# Designing a minibinder against a bifunctional isochorismate lyase/aryl carrier protein

The target is a bifunctional isochorismate lyase/aryl carrier protein from Actinomycetes, or possibly one domain of it.

Target sequence: MATPDGDPAAAVDIERMRADVAAALEEPPEAIGDHDDLLDRGLDSIRLMSLVESWRSGGSEVGFIDLAETPTLDAWVRLLGGEQRGATT

Starting binder: SRLELMVKKLKKLFEKEDFGKDGLELFYLVAKIAKRPSKETLEKIKNAKEKLVKNYPEHPKISILESLSEELIEEAEEVIAAIEAANQ

Modelled complex:
Amino acid sequence: MATPDGDPAAAVDIERMRADVAAALEEPPEAIGDHDDLLDRGLDSIRLMSLVESWRSGGSEVGFIDLAETPTLDAWVRLLGGEQRGATT
Amino acid sequence: SRLELMVKKLKKLFEKEDFGKDGLELFYLVAKIAKRPSKETLEKIKNAKEKLVKNYPEHPKISILESLSEELIEEAEEVIAAIEAANQ
């Protein structure tokens, strides 16, 4: 389980991101594919800023700029974990 | 594409300089238009650039930001015009 207090590694996993994105888009999580272009799906800048803030509060080192440039769950989990972590649930 | 190259130049600027939420909004739109060009997004970019210049007139990099944004706008206009010509 993620620990927000002392772990420099990303605290957010792909399934949490999928759920958060799905909630922002008002869709069920199973409608959100790993390779969907989330900006094209309608994730606007305000909602993306809110997600970034939420994920940073959970201890993740994620930047809005990087997420907006590569807007898929697959890319986002890699950015959060870097190459050494990969995707986890 | 030339749009994607211009997005990378703007990314480097925004990584180094703070323009607040106005900068994030502009970059969001720039990233979006590079993947899916549209007149709607282009107009939002023009408005976001004008707002950013108005709100940060004394930022030491504002002239560079404005110049890069105008170059991107011109390229996006050309890309959109080419798409529209192909769809006639």
């Amino acid at each position: 389980m993620a620990t927000p207090d002392g772990d420099p590694a990303a605290a957010v996993d792909i399934e949490r991101m999928r759920a958060d994105v799905a909630a922002a888009l008002e869709e069920p999580p199973e409608a959100i594919g790993d390779h969907d272009d989330l900006l094209d799906r309608g994730l606007d800048s305000i909602r993306l800023m809110s997600l970034v803030e939420s994920w940073r509060s959970g201890g993740s080192e994620v930047g809005f700029i990087d997420l907006a440039e590569t807007p898929t769950l697959d890319a986002w989990v890699r950015l959060l974990g870097g190459e050494q972590r990969g995707a986890t649930t | 594409s030339r749009l994607e190259l211009m997005v990378k130049k703007l990314k480097k600027l925004f990584e180094k300089e703070d323009f607040g939420k106005d900068g994030l909004e502009l970059f969001y739109l720039v990233a979006k238009i590079a993947k899916r060009p549209s007149k709607e997004t282009l107009e939002k970019i023009k408005n976001a650039k004008e707002k950013l210049v108005k709100n940060y007139p004394e930022h030491p990099k504002i002239s560079i930001l404005e110049s890069l944004s105008e170059e991107l706008i011109e390229e996006a206009e050309e890309v959109i015009a080419a798409i529209e010509a192909a769809n006639q």

Every structure and effect described here rests on a computer model's prediction and assessment of the interface, not on measurement.

## Round 1: K11G/F27Y/A31V

Together, K11G/F27Y/A31V are predicted to be very harmful. In the starting binder, Lys11 lies against target Ile65 and forms salt bridges with target Asp66 and Glu69. Binder Phe27 rests on target Ile65, Ala68 and Glu69, while binder Ala31 only grazes the last two.

The variant cannot be placed reliably on the target. Glycine removes a positive charge from beside an acidic patch and may loosen the first helix, but any of the replacements could be responsible. The starting binder remains the parent sequence, the design on which new replacements are made.

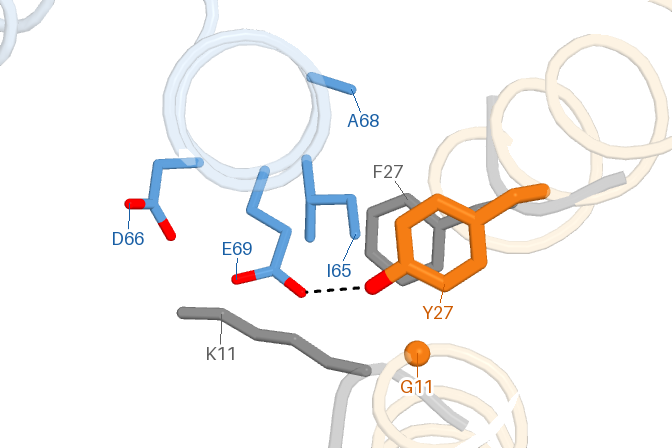
F27Y and K11G beside target Ile65, Asp66, Ala68 and Glu69, with old side chains in gray, new ones in orange and target residues in blue. Throughout, dashed lines are the polar contacts of just the one model drawn; the text goes by what most predictions agree on, which may be fewer bonds.

## Round 2: K8Y/K11V/R36W

K8Y/K11V/R36W is also predicted to be strongly harmful and is discarded. All three original residues form salt bridges: binder Lys8 with target Glu69, binder Lys11 with target Asp66 and Glu69, and binder Arg36 with target Asp40. With uncharged side chains in their place, no convincing complex emerges. This suggests that pairing with the target's acids matters, without showing which pair matters most.

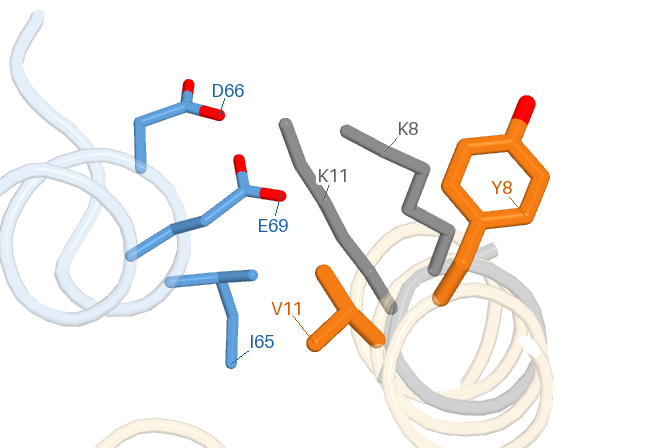
K11V and K8Y, with the variant laid onto the earlier design's pose, near target Ile65, Asp66 and Glu69.

## Round 3: E25H/Y28F/K39R

The prediction for E25H/Y28F/K39R is that it is helpful, so this becomes the parent sequence. Binder His25 keeps the hydrogen bond that glutamate made to target Ser45. Binder Tyr28 sat against target Leu39, Asp44, Ser45 and Phe64 and hydrogen-bonded to the backbone of target Leu43. Phenylalanine gives up that bond, keeps the other contacts and adds packing against target Leu43 and Leu48.

A ring without a hydroxyl may suit this largely greasy pocket better. The gain cannot be assigned to it alone, however, and even binder position 39, which has no lasting target contact as lysine or arginine, could contribute indirectly.

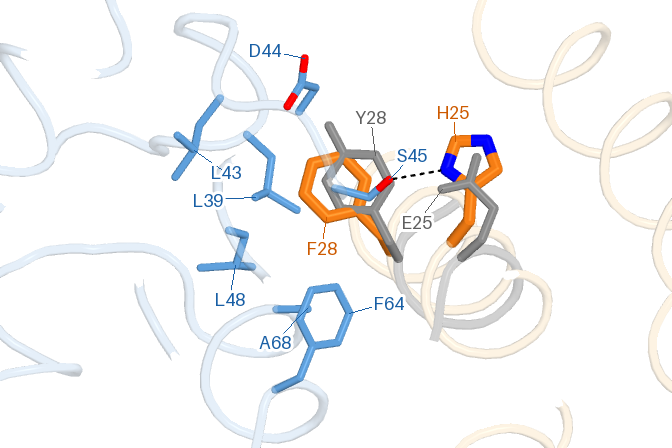
Y28F and E25H among target residues including Leu39, Leu43, Ser45, Leu48 and Phe64.

## Round 4: F14P/L24E

F14P/L24E is predicted to do severe harm and is dropped. Binder Leu24, on the second helix, covers a hydrophobic patch of target Met49, Phe64 and Ile65, while binder Phe14 just brushes that isoleucine. The variant has no dependable bound arrangement. Proline could disrupt the first helix, and glutamate brings negative charge toward an already acidic target; either might be enough.

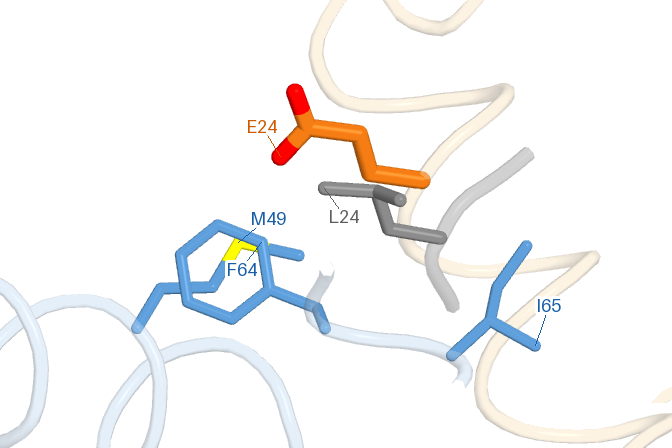
L24E beside target Met49, Phe64 and Ile65.

## Round 5: F14L/L24V/R36N

Predicted to be very harmful, F14L/L24V/R36N is not kept either. The model cannot settle on a complex, so only the old contacts offer clues. Valine is shorter than binder Leu24 and less comfortable in a helix, and asparagine cannot reproduce the salt bridge from binder Arg36 to target Asp40. Binder Phe14 hardly reaches the target, though replacing it could affect the binder's own fold.

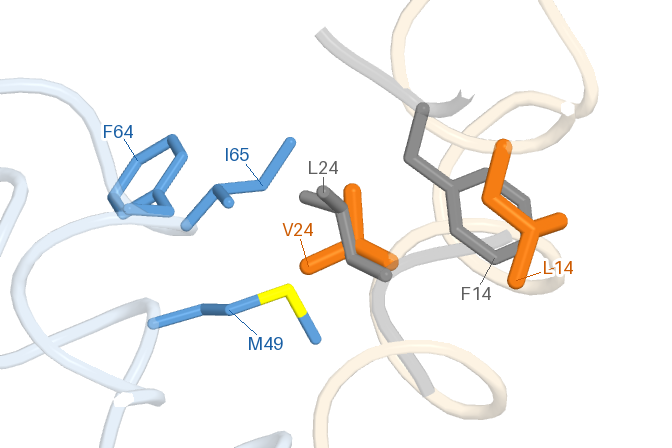
L24V and F14L near target Met49, Phe64 and Ile65.

## Round 6: L24K/I64D

L24K/I64D is predicted to be harmless, but with no gain the parent sequence stays. Binder Lys24 still lies against target Met49 and Phe64, probably using the hydrocarbon part of its long side chain, although contact with target Ile65 is lost. Elsewhere, binder Lys35 gains a hydrogen bond to the backbone of target Glu69. Binder position 64, on the fourth helix, makes no consistent target contact before or after.

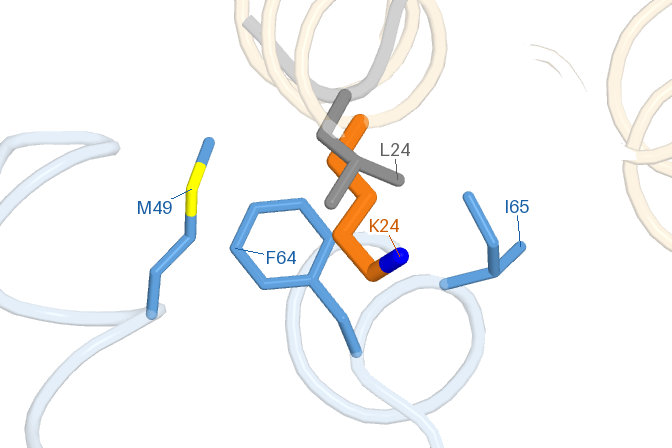
L24K alongside target Met49, Phe64 and Ile65.

## Round 7: E15D/F28I/R36N

A strongly harmful effect is predicted for E15D/F28I/R36N, which is set aside. Its placement on the target is uncertain. Isoleucine probably cannot fill the pocket occupied by binder Phe28, and asparagine again removes the charge that pairs binder Arg36 with target Asp40. Meanwhile, aspartate at binder position 15 retains the negative charge that sat near target Asp66. These effects cannot be separated here.

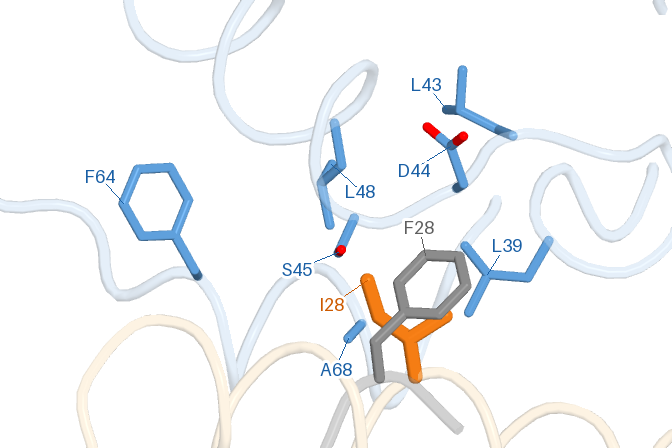
F28I with target residues including Leu39, Leu43, Leu48 and Phe64.

## Round 8: L24F

On its own, L24F is predicted to be very harmful, so leucine stays. Where binder Leu24 fitted against target Met49, Phe64 and Ile65, phenylalanine yields no trustworthy complex. Hydrophobicity is evidently not sufficient. Since flexible lysine was tolerated, a reasonable inference is that a broad, rigid ring has the wrong shape for this space.

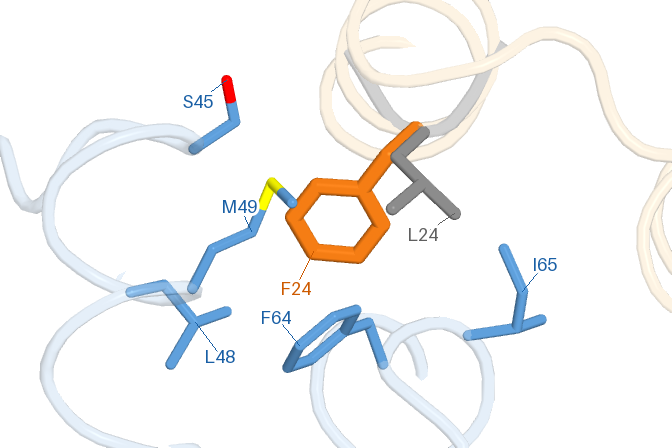
L24F near target Ser45, Leu48, Met49, Phe64 and Ile65.

## Round 9: F28A

The single replacement F28A is predicted to be severely harmful and is rejected. Binder Phe28 reaches target Leu39, Leu43, Asp44, Ser45, Leu48 and Phe64. With only a methyl group left there, the model no longer finds a reliable way to dock the binder. Because nothing else changes, this is good evidence that the ring anchors the modelled interface.

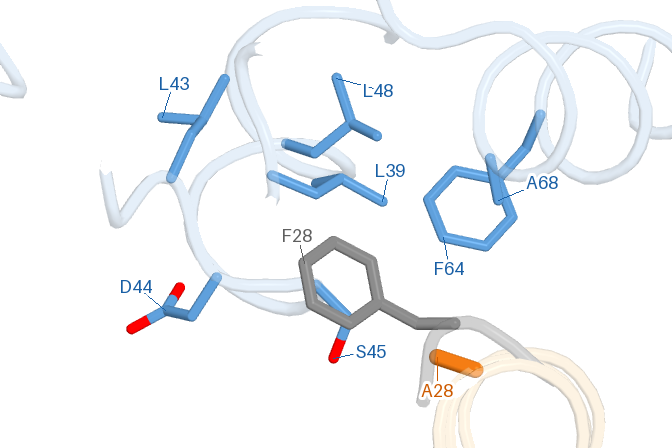
F28A with target residues including Leu39, Leu43, Asp44, Ser45, Leu48 and Phe64.

## Round 10: E15I

E15I comes out as harmless in the prediction, and the parent sequence is unchanged. Binder Glu15 sits near the like charge of target Asp66. Isoleucine removes that pairing and settles against target Ile65, as binder Phe14 now does too. These changes look favorable, and the contacts do not explain why no benefit follows.

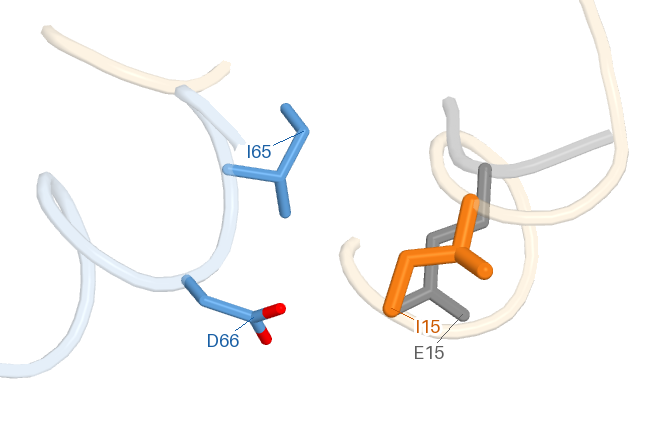
E15I beside target Ile65 and Asp66.

## Round 11: A31V/K35R

A31V/K35R is predicted to be helpful, and both replacements join the parent sequence. Binder Ala31 only skimmed target Leu39, Ala68 and Glu69, whereas the larger valine presses against that glutamate. Binder Arg35 keeps lysine's contact with target Pro71 and adds a salt bridge to target Asp37, plausibly through its longer reach.

Binder Phe27 loses its contact with target Glu69 along the way. The fuller packing at position 31, the new charge pair or both may outweigh that loss.

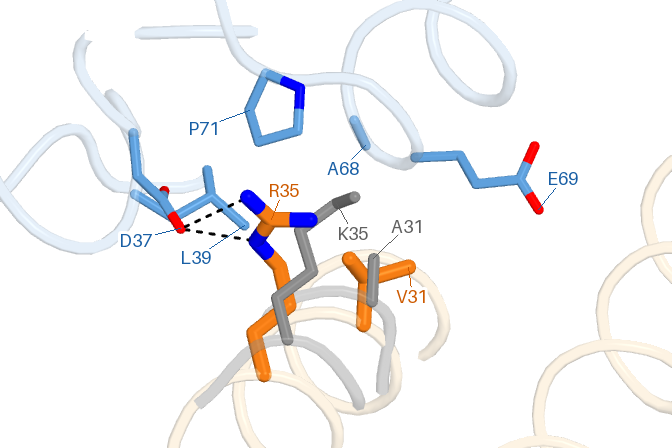
K35R and A31V with target Asp37, Leu39, Ala68, Glu69 and Pro71.

## Round 12: I64D

Taken alone, I64D is predicted to be harmless, and it is not carried forward. Neither isoleucine nor aspartate at this binder position holds a contact with the target, which probably explains why such a sharp change in chemistry makes so little difference.

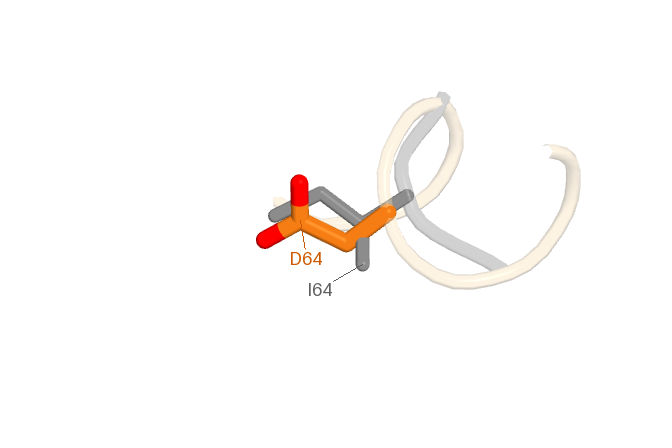
I64D on the binder, with no target residue close enough to draw.

## Round 13: K21E/Y56H

The model rates K21E/Y56H as neutral, leaving the parent sequence as it is. Binder position 21 leans on target Met49 as either lysine or glutamate, suggesting that this contact depends on the side chain's carbon stem more than its charge. Binder position 56, in a loop, stays out of regular contact with the target. Binder Leu24 loses touch with target Ile65 at no evident cost.

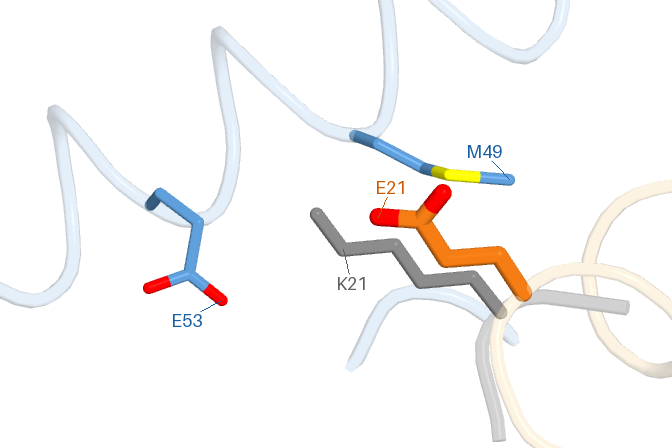
K21E near target Met49 and Glu53.

## Round 14: H25M

H25M is predicted to be highly harmful, and histidine is retained. Binder His25 hydrogen-bonds to target Ser45, while methionine makes only glancing contact with target Ser45 and Met49. The original glutamate made that bond too, so the likely lesson is that this serine needs a polar partner.

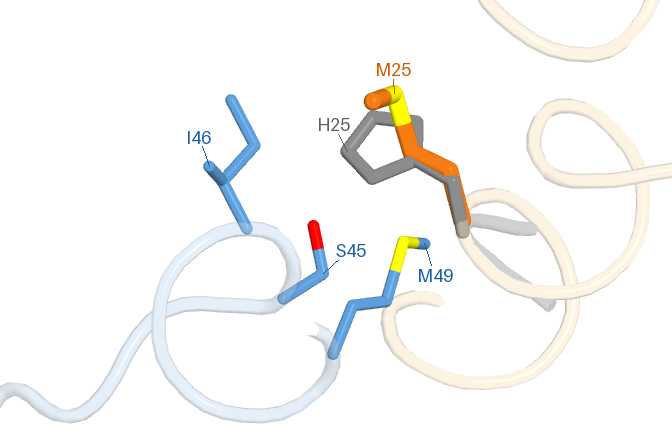
H25M beside target Ser45, Ile46 and Met49.

## Round 15: L10F

A helpful effect is predicted for L10F, which enters the parent sequence. Binder position 10, on the first helix, has no persistent target contact as either residue, but binder Phe27 regains its packing against target Glu69. The larger side chain may adjust how the binder's helices sit together, though the contacts do not establish a mechanism.

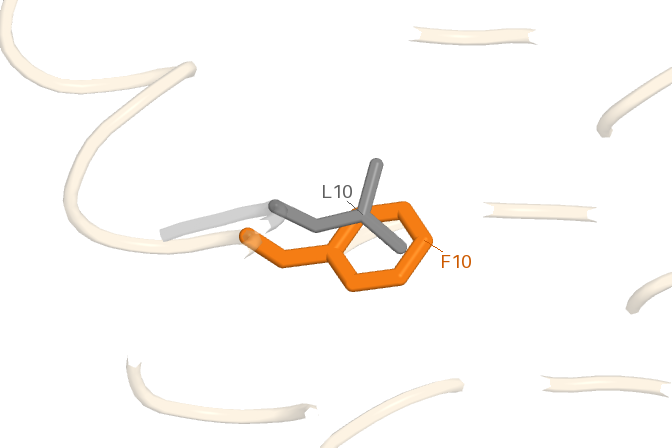
L10F on the binder, with no target residue near enough to be shown.

## Round 16: L24Q/I64D

L24Q/I64D is predicted to be harmless and is not adopted. Binder Gln24 keeps leucine's contact with target Phe64 but loses those with target Met49 and Ile65, while binder position 64 again has no regular partner on the target. Full coverage of the hydrophobic patch appears to be dispensable.

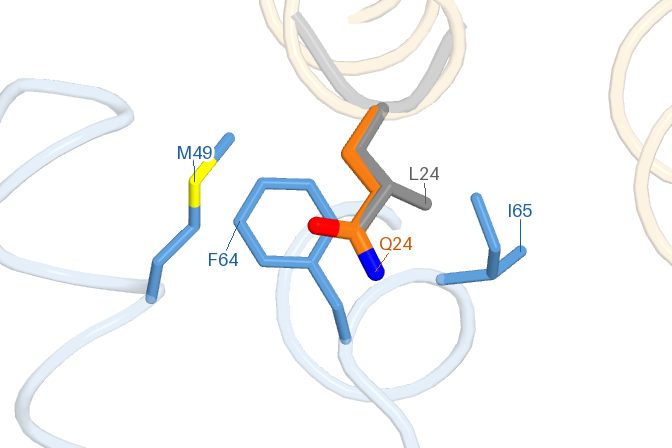
L24Q beside target Met49, Phe64 and Ile65.

## Round 17: K21E

By itself, K21E is predicted to be neutral, so lysine stays. Binder Glu21 rests on target Met49 just as lysine does. This isolates the charge reversal from round 13 and supports the idea that the sign of the charge matters little here.

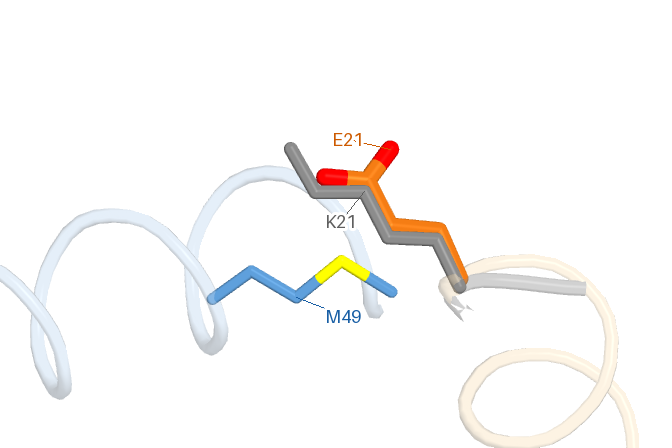
K21E next to target Met49.

## Round 18: L24Q

With no accompanying replacement, L24Q is still predicted to be harmless, and the parent sequence keeps leucine. Of the target residues that binder Leu24 touches, glutamine again retains only Phe64. Like lysine, it is flexible and unbranched near the backbone, which may let it fit where phenylalanine does not.

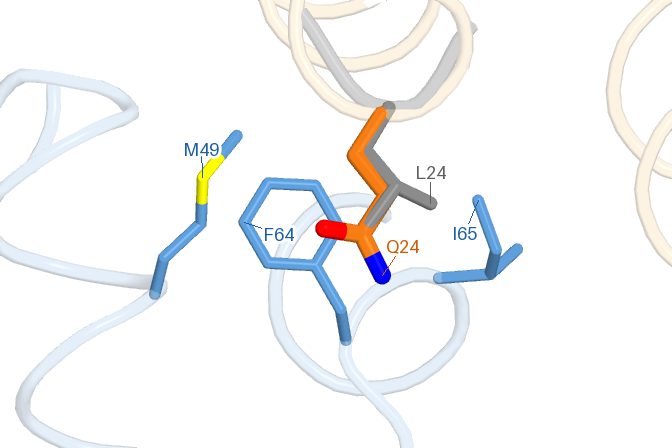
L24Q as a single replacement, with target Met49, Phe64 and Ile65.

## Round 19: L24Q/I62V

Neither help nor harm is predicted for L24Q/I62V, and it is not kept. Binder Gln24 once more holds on to target Phe64 while losing target Met49 and Ile65. Binder position 62, on the fourth helix, does not consistently meet the target as isoleucine or valine, which fits the lack of any added effect.

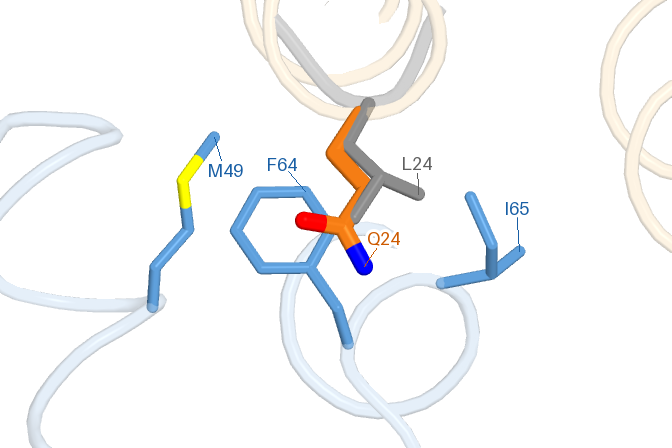
L24Q near target Met49, Phe64 and Ile65.

## What this target wants from a binder

The best design is the parent sequence from round 15. It carries L10F/E25H/Y28F/A31V/K35R/K39R, is predicted to be far better than the starting binder, and has a confidently modelled interface.

Final binder: SRLELMVKKFKKLFEKEDFGKDGLHLFFLVVKIARRPSRETLEKIKNAKEKLVKNYPEHPKISILESLSEELIEEAEEVIAAIEAANQ

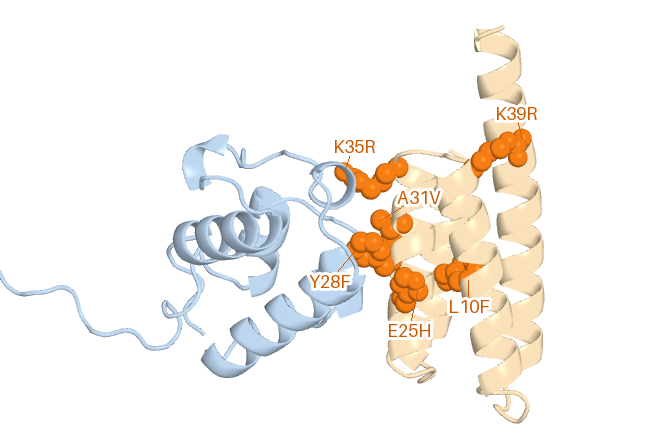
The whole final complex, with the target in pale blue, the binder in pale orange and side chains that differ from the start as orange spheres.

The predictions favor an interface carried mainly by the binder's second helix. The clearest preferences are for an aromatic ring at position 28, where phenylalanine sits among target Leu39, Asp44, Ser45, Leu48 and Phe64, and for a hydrogen-bonding residue such as histidine at position 25, facing target Ser45. Binder Phe27 and Val31 add hydrophobic packing around target Ala68 and Glu69, and binder Phe10 seems to help indirectly.

Around this center, the predictions favor positive side chains opposite the target's acids. Binder Lys11 pairs with target Asp66 and Glu69, binder Arg35 with target Asp37, and binder Arg36 with target Asp40. These positions were only changed alongside others, so their individual worth is uncertain.

Binder position 24 suits leucine and tolerates flexible glutamine or lysine, all of which keep contact with target Phe64. Phenylalanine is disfavored there, while valine and glutamate are suspect only from combined replacements. The changes tolerated at binder positions 15, 21, 62 and 64 offer no predicted gain.

The predictions argue most directly against shrinking binder Phe28, giving up the hydrogen bond from binder His25, or putting a bulky ring at position 24. With less certainty, they also argue against stripping the binder's salt bridges or placing glycine or proline in its first helix.